The target is 50S ribosomal protein L25 from Staphylococcus aureus.

Target sequence: MASLKSIIRQGKQTRSDLKQLRKSGKVPAVVYGYGTKNVSVKVDEVEFIKVIREVGRNGVIELGVGSKTIKVMVADYQFDPLKNQITHIDFLAINMSEDVLLKYQFN

Starting nanobody, numbered sequentially along its chain: EVQLVESGGGTVQPGGSLRLSCEVSGTTRIIYLMGWDRQAPGKQRELVATILGKTRIYYADSVKGRFAISRDKDKNTVYLEMNNLKPEDTAVYYCDVMLPSPGQTLLLGSWGQGTQVTVSS

A model of the two together, with the target as the first chain:
């Protein structure tokens, strides 16, 4: 299990705002699921890659959101083949249990 | 299937230089990430250098300023120029890649047999 920090994105963001965010090395993301309302965040792309290399595509991530830590999985991501870039990440908040953790450890 | 062939390893004295190369074949998909990991005996594999997308380069702190990664866009080939080598750089160096798939599954840990780099005093 690996940790990833995020920064909450407040307010409505234009397409230009998101392009600038990606140029700065961040990836816009959303967190949703059990116990979590939809929260817009951004994460550092290199740190996200390090986490995925450590825990795998289906691994559990401890995502820092504001002052809280939320256990998530990568539910989906968007990729732009023309720009060769991950453009968005969906994080699914999960309700951690002993059985869930054992299942992911064996995958 | 994606194939990776590493080359350029060898034995050098401290302060020496080596250039690693890796050719990626067996795919027509765009490669999102190309880079290098290393594993020293008794240690865990660590990320050394990577190129994400077209422009973003990352180096581990231990190699920053001494190693340079570059990519041949046309050949899907990645290079690691290693300068001012130290005994602590002794490891097997693995080329690695990530590709997005139509099922949105990243390919992790796709690397070859590795190439040995030995820095002996």

Every structure and every effect on binding described here comes from computation, not from experiment.

## Candidate 1: I30Y

I30Y, in CDR1, is evaluated for its effect on binding, and the prediction is unfavorable. Neither the starting design nor this variant settles into a reliable pose, so contacts cannot explain the decline. The starting design remains the baseline.

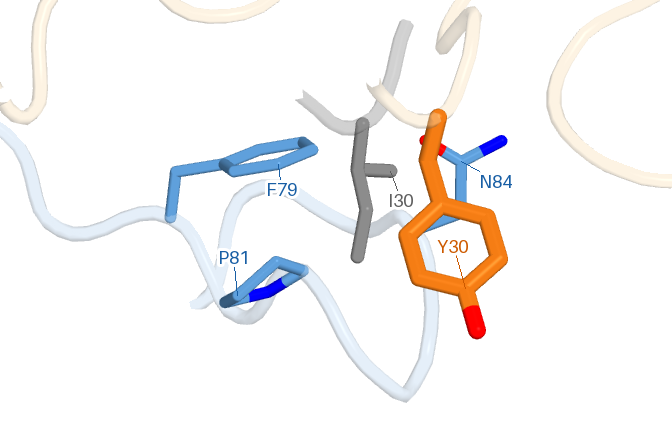
I30Y near target Phe79, Pro81 and Asn84, with the old side chain gray, the new one orange and target residues blue. Each close-up shows one of several predicted models, with close polar atoms joined by dashes; only those that persist from model to model count as bonds in the text.

## Candidate 2: P100M

Once P100M is introduced in CDR3, the nanobody is predicted to bind neither more tightly nor more weakly. A flexible side chain takes the place of a rigid ring, but the pose stays uncertain. Pro100 is retained.

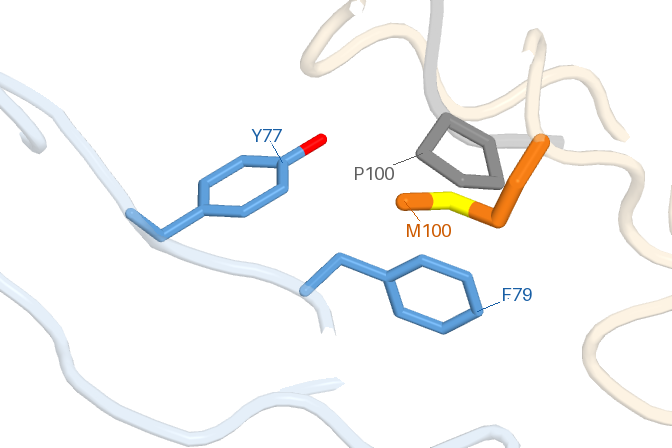
P100M with target Tyr77 and Phe79.

## Candidate 3: D96E

The short version for D96E, in CDR3: likely no change in binding. A pose now emerges, in which the longer Glu96 lies against target Arg53 and forms a salt bridge with it. A plausible charge pair need not bring a gain, and Asp96 stays.

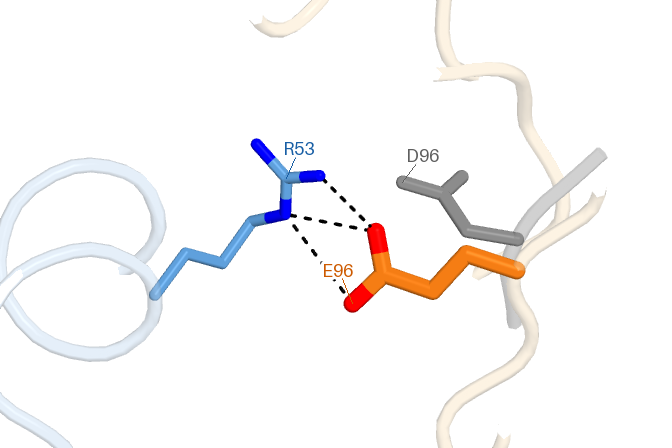
D96E with target Arg53.

## Candidate 4: Y58W

For Y58W, in CDR2, the computed verdict on binding is unfavorable. Tryptophan is a bulkier aromatic without the hydroxyl, but with no dependable pose before or after, the cause is unresolved. The baseline stands.

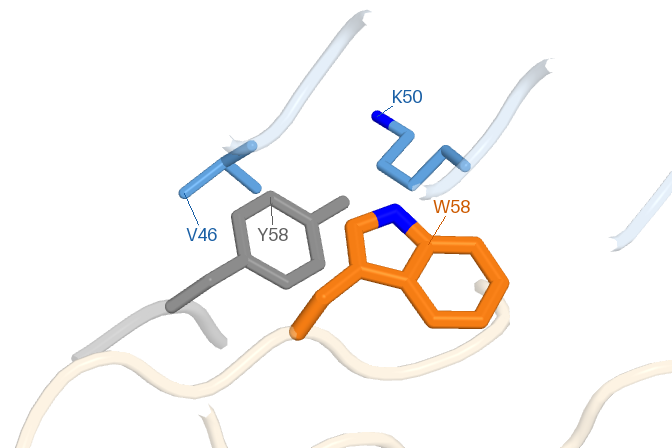
Y58W with target Val46 and Lys50.

## Candidate 5: L33V

With L33V in CDR1, the nanobody becomes a tighter binder in the prediction. The uncertain pose gives way to a defined one, with Val33 resting on Ile49 in a target helix. The shorter side chain may let the loop sit closer while still offering a hydrophobic partner. This design becomes the baseline.

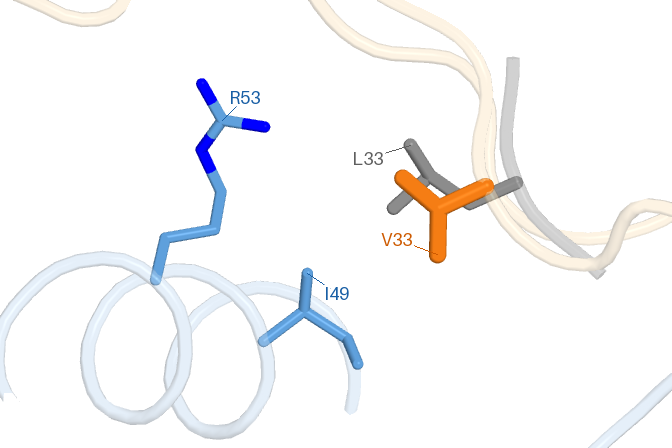
L33V with target Ile49 and Arg53.

## Candidate 6: D96G

In brief, D96G is expected to leave binding unchanged. In the new baseline, Asp96 forms a salt bridge with target Arg53. Glycine has no lasting contact, while binder Trp111 now lies against that arginine. Either the new packing compensates or the bridge contributes little. Asp96 is kept.

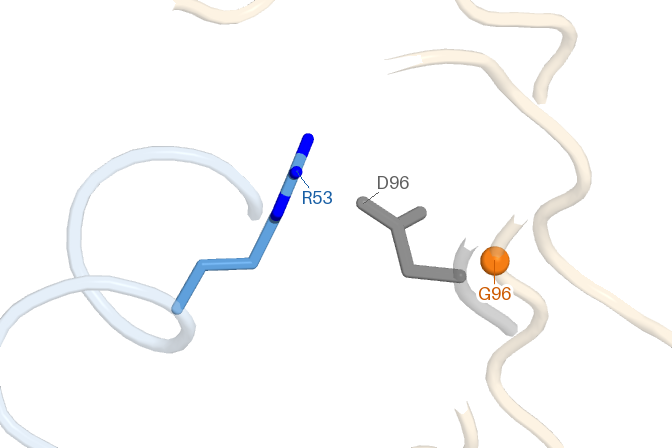
D96G with target Arg53.

## Candidate 7: Y58Q

The predicted effect of Y58Q on binding is unfavorable. Gln58 touches target Val46 and Lys50, just as Tyr58 does, and hydrogen bonds even appear from binder Thr50 to target Arg53 and from binder Arg56 to the target's Gly25 backbone. The contacts alone do not explain the loss. Since tryptophan also fares worse, tyrosine's particular size and flat face may matter, and it stays.

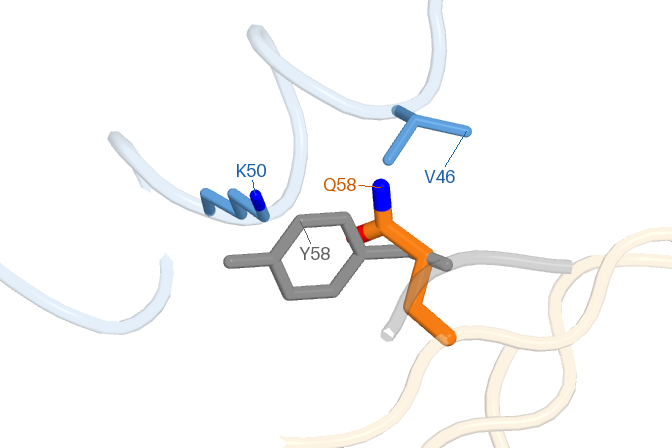
Y58Q with target Val46 and Lys50.

## Candidate 8: G53L

Once G53L enters CDR2, the nanobody is predicted to be a much weaker binder. Gly53 only grazes target Asn84, and with leucine there is no reliable pose. There may be no room for a side chain, or the loop may need backbone angles that glycine adopts most easily. The replacement is dropped.

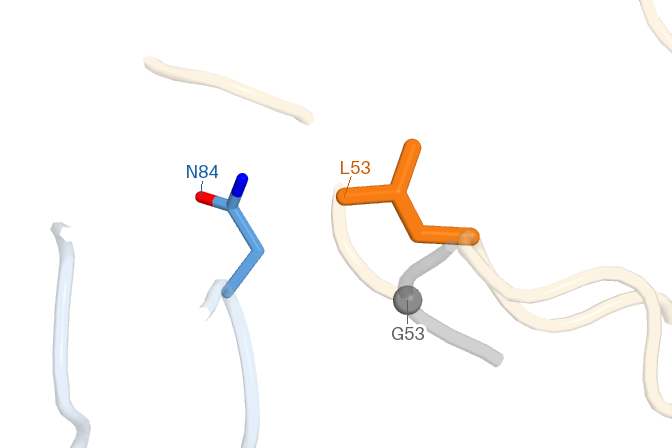
G53L with target Asn84.

## Candidate 9: I30Y

The short version for I30Y, now on the L33V baseline: likely much worse binding. Ile30 sits against target Pro81 and Asn84, whereas Tyr30 leaves the pose undefined. A large ring may fit poorly beside this target loop, so Ile30 remains.

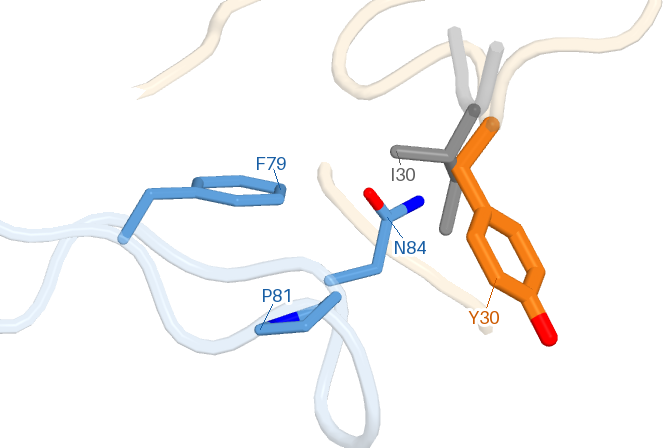
I30Y with target Phe79, Pro81 and Asn84.

## Candidate 10: Q104N

Q104N, in CDR3, is assessed for binding, and the computed call is neutral. Gln104 brushes target Arg57 and Tyr77, while the shorter Asn104 hydrogen-bonds to target Asp76. The bond may merely repay the cost of shedding water from polar groups. The baseline is unchanged.

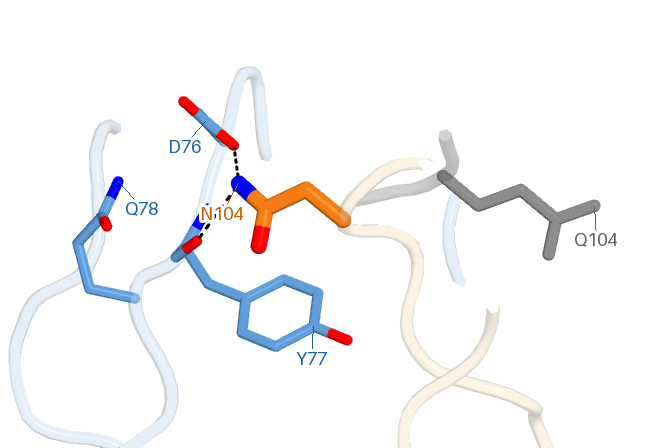
Q104N with target Asp76, Tyr77 and Gln78, the old binder laid onto the new pose.

## Candidate 11: L106P

With L106P in CDR3, modelled binding is neither tighter nor weaker. Leu106 leans on target Tyr77 and Ile86, whereas proline only skims Arg57, Val74 and Tyr77. Perhaps the leucine's packing is worth little, or a stiffer loop offsets its loss. Leu106 stays.

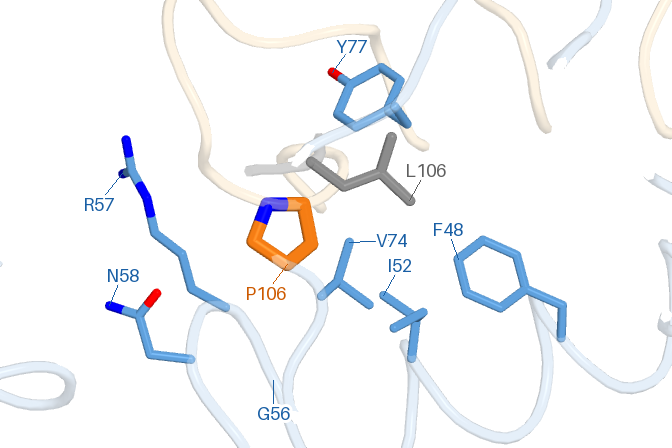
L106P with target Phe48, Ile52, Gly56, Arg57, Asn58, Val74 and Tyr77.

## Candidate 12: I30F

For I30F, the summary is likely worse binding. The packing of Ile30 on target Pro81 and Asn84 again gives way to an uncertain pose. Phenylalanine lacks tyrosine's hydroxyl, so their shared aromatic bulk is the probable obstacle. The replacement is set aside.

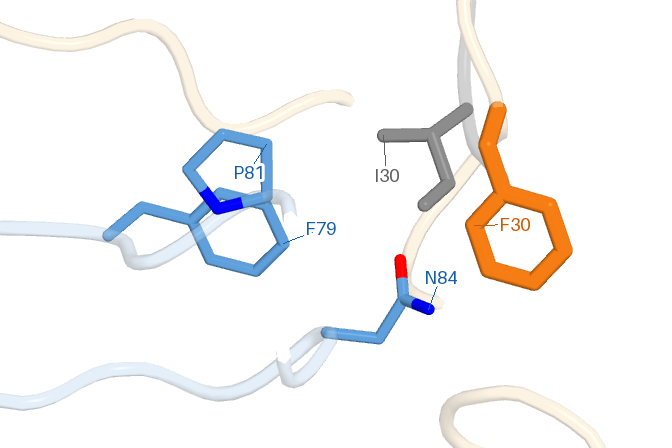
I30F with target Phe79, Pro81 and Asn84.

## Candidate 13: L52H

L52H, in CDR2, receives an unfavorable binding prediction. Leu52 covers Glu45, Val46 and Ile49 on the target helix, and histidine yields no trustworthy pose. A rigid, polar ring is probably a poor match for this largely aliphatic patch. The baseline holds.

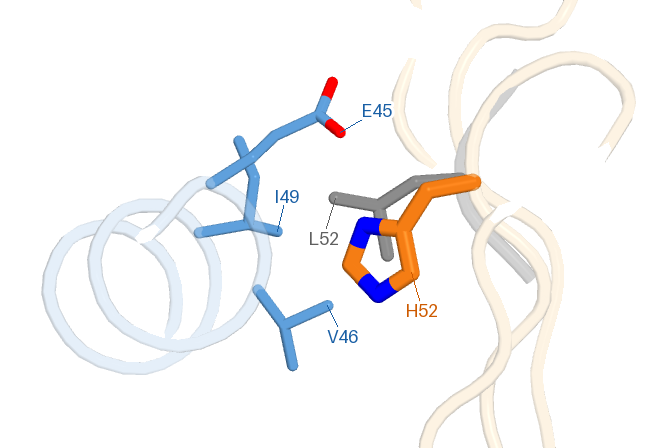
L52H with target Glu45, Val46 and Ile49.

## Candidate 14: Y32G

Once Y32G is made in CDR1, the nanobody is expected to bind more weakly. Tyr32 hydrogen-bonds to target Glu45 and nestles among Ile49, Phe79, Asn84, Gln85 and Ile86. Glycine keeps only a faint touch on Phe79, and the pose shifts. Binder Ile30 and Ile31 lose their hold on target Asn84, and Val33 leaves target Ile49.

New contacts link binder Thr50, Leu52 and Met98 to target Arg53, Phe79 and Tyr77, respectively, but do not make up the deficit. Tyr32 appears to anchor its loop, and it is retained.

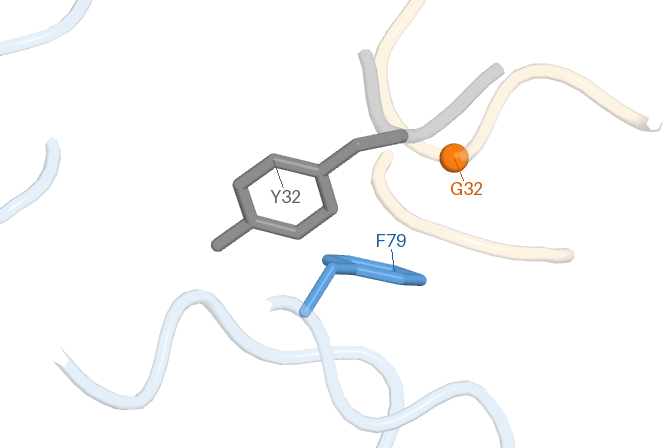
Y32G with target Phe79, the old binder laid onto the new pose.

## Candidate 15: G53Y

The short version for G53Y: likely far worse binding. As with leucine, glycine's light contact with target Asn84 is lost along with any reliable pose. Two quite different side chains giving this result suggests a need for glycine's smallness or backbone freedom. Gly53 stays.

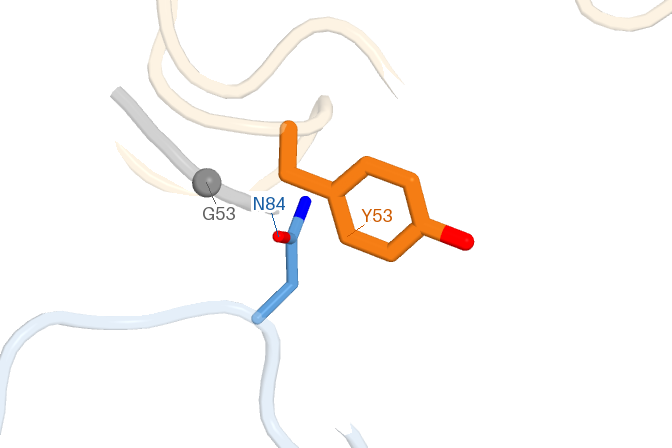
G53Y with target Asn84.

## Candidate 16: Y32I

For Y32I, the computed call on binding is strongly unfavorable. No dependable pose survives the removal of tyrosine's packing and its bond to target Glu45. Hydrophobicity alone seems insufficient here, although contacts do not show why isoleucine fares worse than glycine. The replacement is discarded.

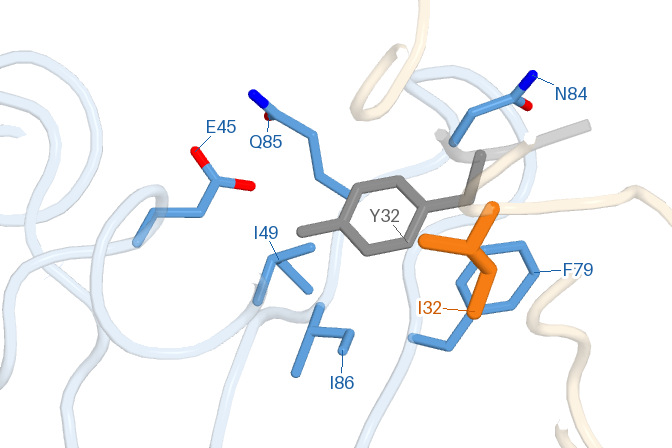
Y32I with target Glu45, Ile49, Phe79, Asn84, Gln85 and Ile86.

## Candidate 17: S101N

With S101N in CDR3, predicted binding stays about where it was. Both serine and asparagine hydrogen-bond to target Tyr77 through their own backbone, which probably explains why the side chain matters little. The baseline keeps Ser101.

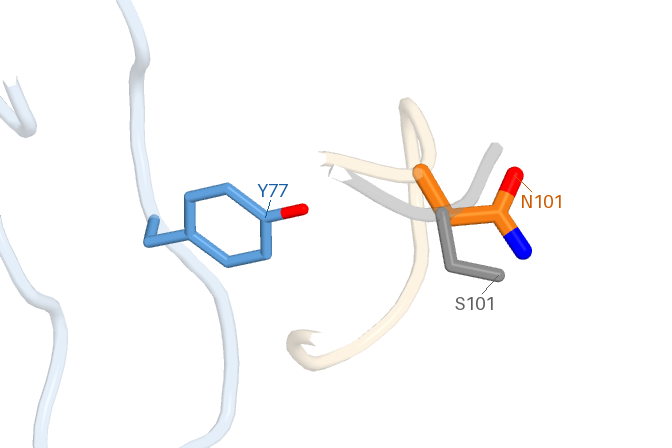
S101N with target Tyr77.

## Candidate 18: L52V

In short, L52V likely gives better binding. Valine keeps leucine's contacts with target Glu45, Val46 and Ile49. Nearby, binder Lys54 now meets target Asn84, and binder Arg56 hydrogen-bonds to the target's Gly25 backbone. Unlike histidine, valine is compact and nonpolar, which may let CDR2 settle closer. The baseline becomes L33V+L52V.

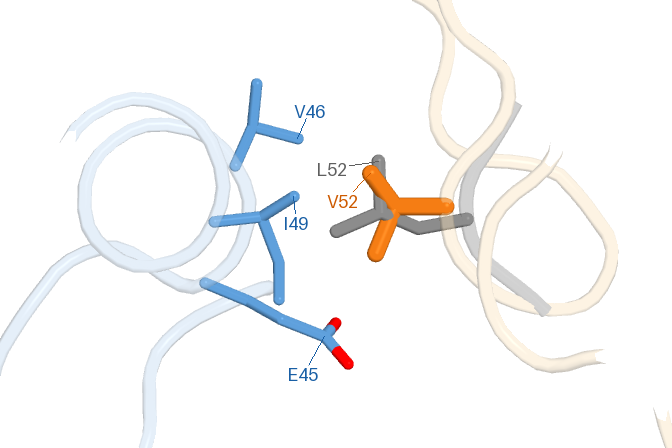
L52V with target Glu45, Val46 and Ile49.

## Candidate 19: Q104L

Q104L is evaluated for its effect on binding, and the prediction is favorable. Where glutamine only brushes target Arg57 and Tyr77, leucine packs among Phe48, Ile52, Tyr77 and Ile86. The backbones of binder Pro100, Gly103 and Leu104 now hydrogen-bond to Tyr77, while that of Ser101 lets go. Binder Arg56 loses its bond to target Gly25 and a salt bridge with target Asp44.

Filling a hydrophobic patch, which neither glutamine nor asparagine does, plausibly outweighs these losses. The replacement is carried forward.

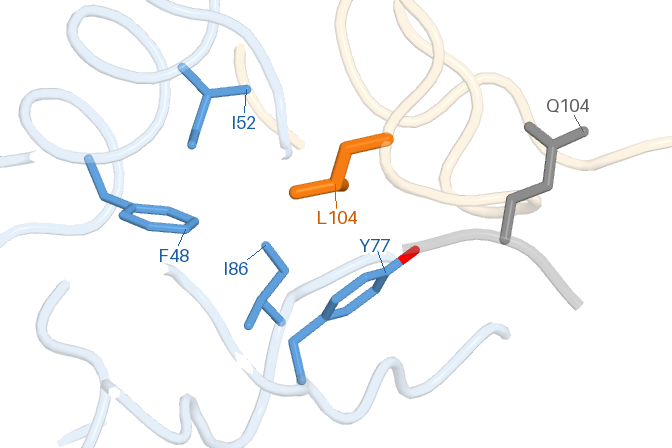
Q104L with target Phe48, Ile52, Tyr77 and Ile86, the old binder laid onto the new pose.

## The resulting design and the target's preferences

The best design is L33V+L52V+Q104L, which has a confidently modelled interface and is predicted to bind far better than the starting nanobody.

Final sequence: EVQLVESGGGTVQPGGSLRLSCEVSGTTRIIYVMGWDRQAPGKQRELVATIVGKTRIYYADSVKGRFAISRDKDKNTVYLEMNNLKPEDTAVYYCDVMLPSPGLTLLLGSWGQGTQVTVSS

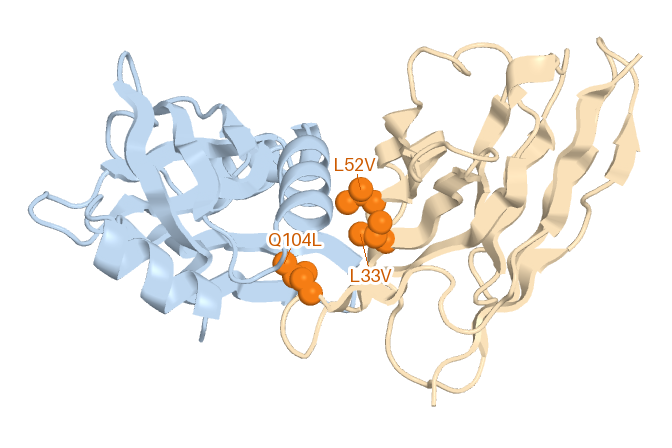
The whole final complex, with the target pale blue, the binder pale orange and the side chains that differ from the start as orange spheres.

The predictions favor a binder that covers the hydrophobic surface formed by the target's Val46, Phe48, Ile49 and Ile52 on a helix and its Tyr77, Phe79 and Ile86 on strands. On the nanobody, this calls for tyrosine at 32, combining broad packing with a hydrogen bond to target Glu45, and compact valines at 33 and 52 against target Ile49. Leucine at 104 supplies further nonpolar packing while the CDR3 backbone bonds to target Tyr77. Around this core, the preferred residues are isoleucine at 30 beside target Pro81, glycine at 53, and tyrosine at 58 over target Val46 and Lys50.

Binder Asp37 and Asp96 both pair with target Arg53 in the final model, although position 96 tolerates the replacements tried, as do 100, 101 and 106 on earlier baselines. The predictions argue against aromatic rings at 30, bulky side chains at 53, histidine at 52 and giving up either Tyr32 or Tyr58. Overall, they favor well-fitted nonpolar side chains over simply adding hydrogen bonds or salt bridges.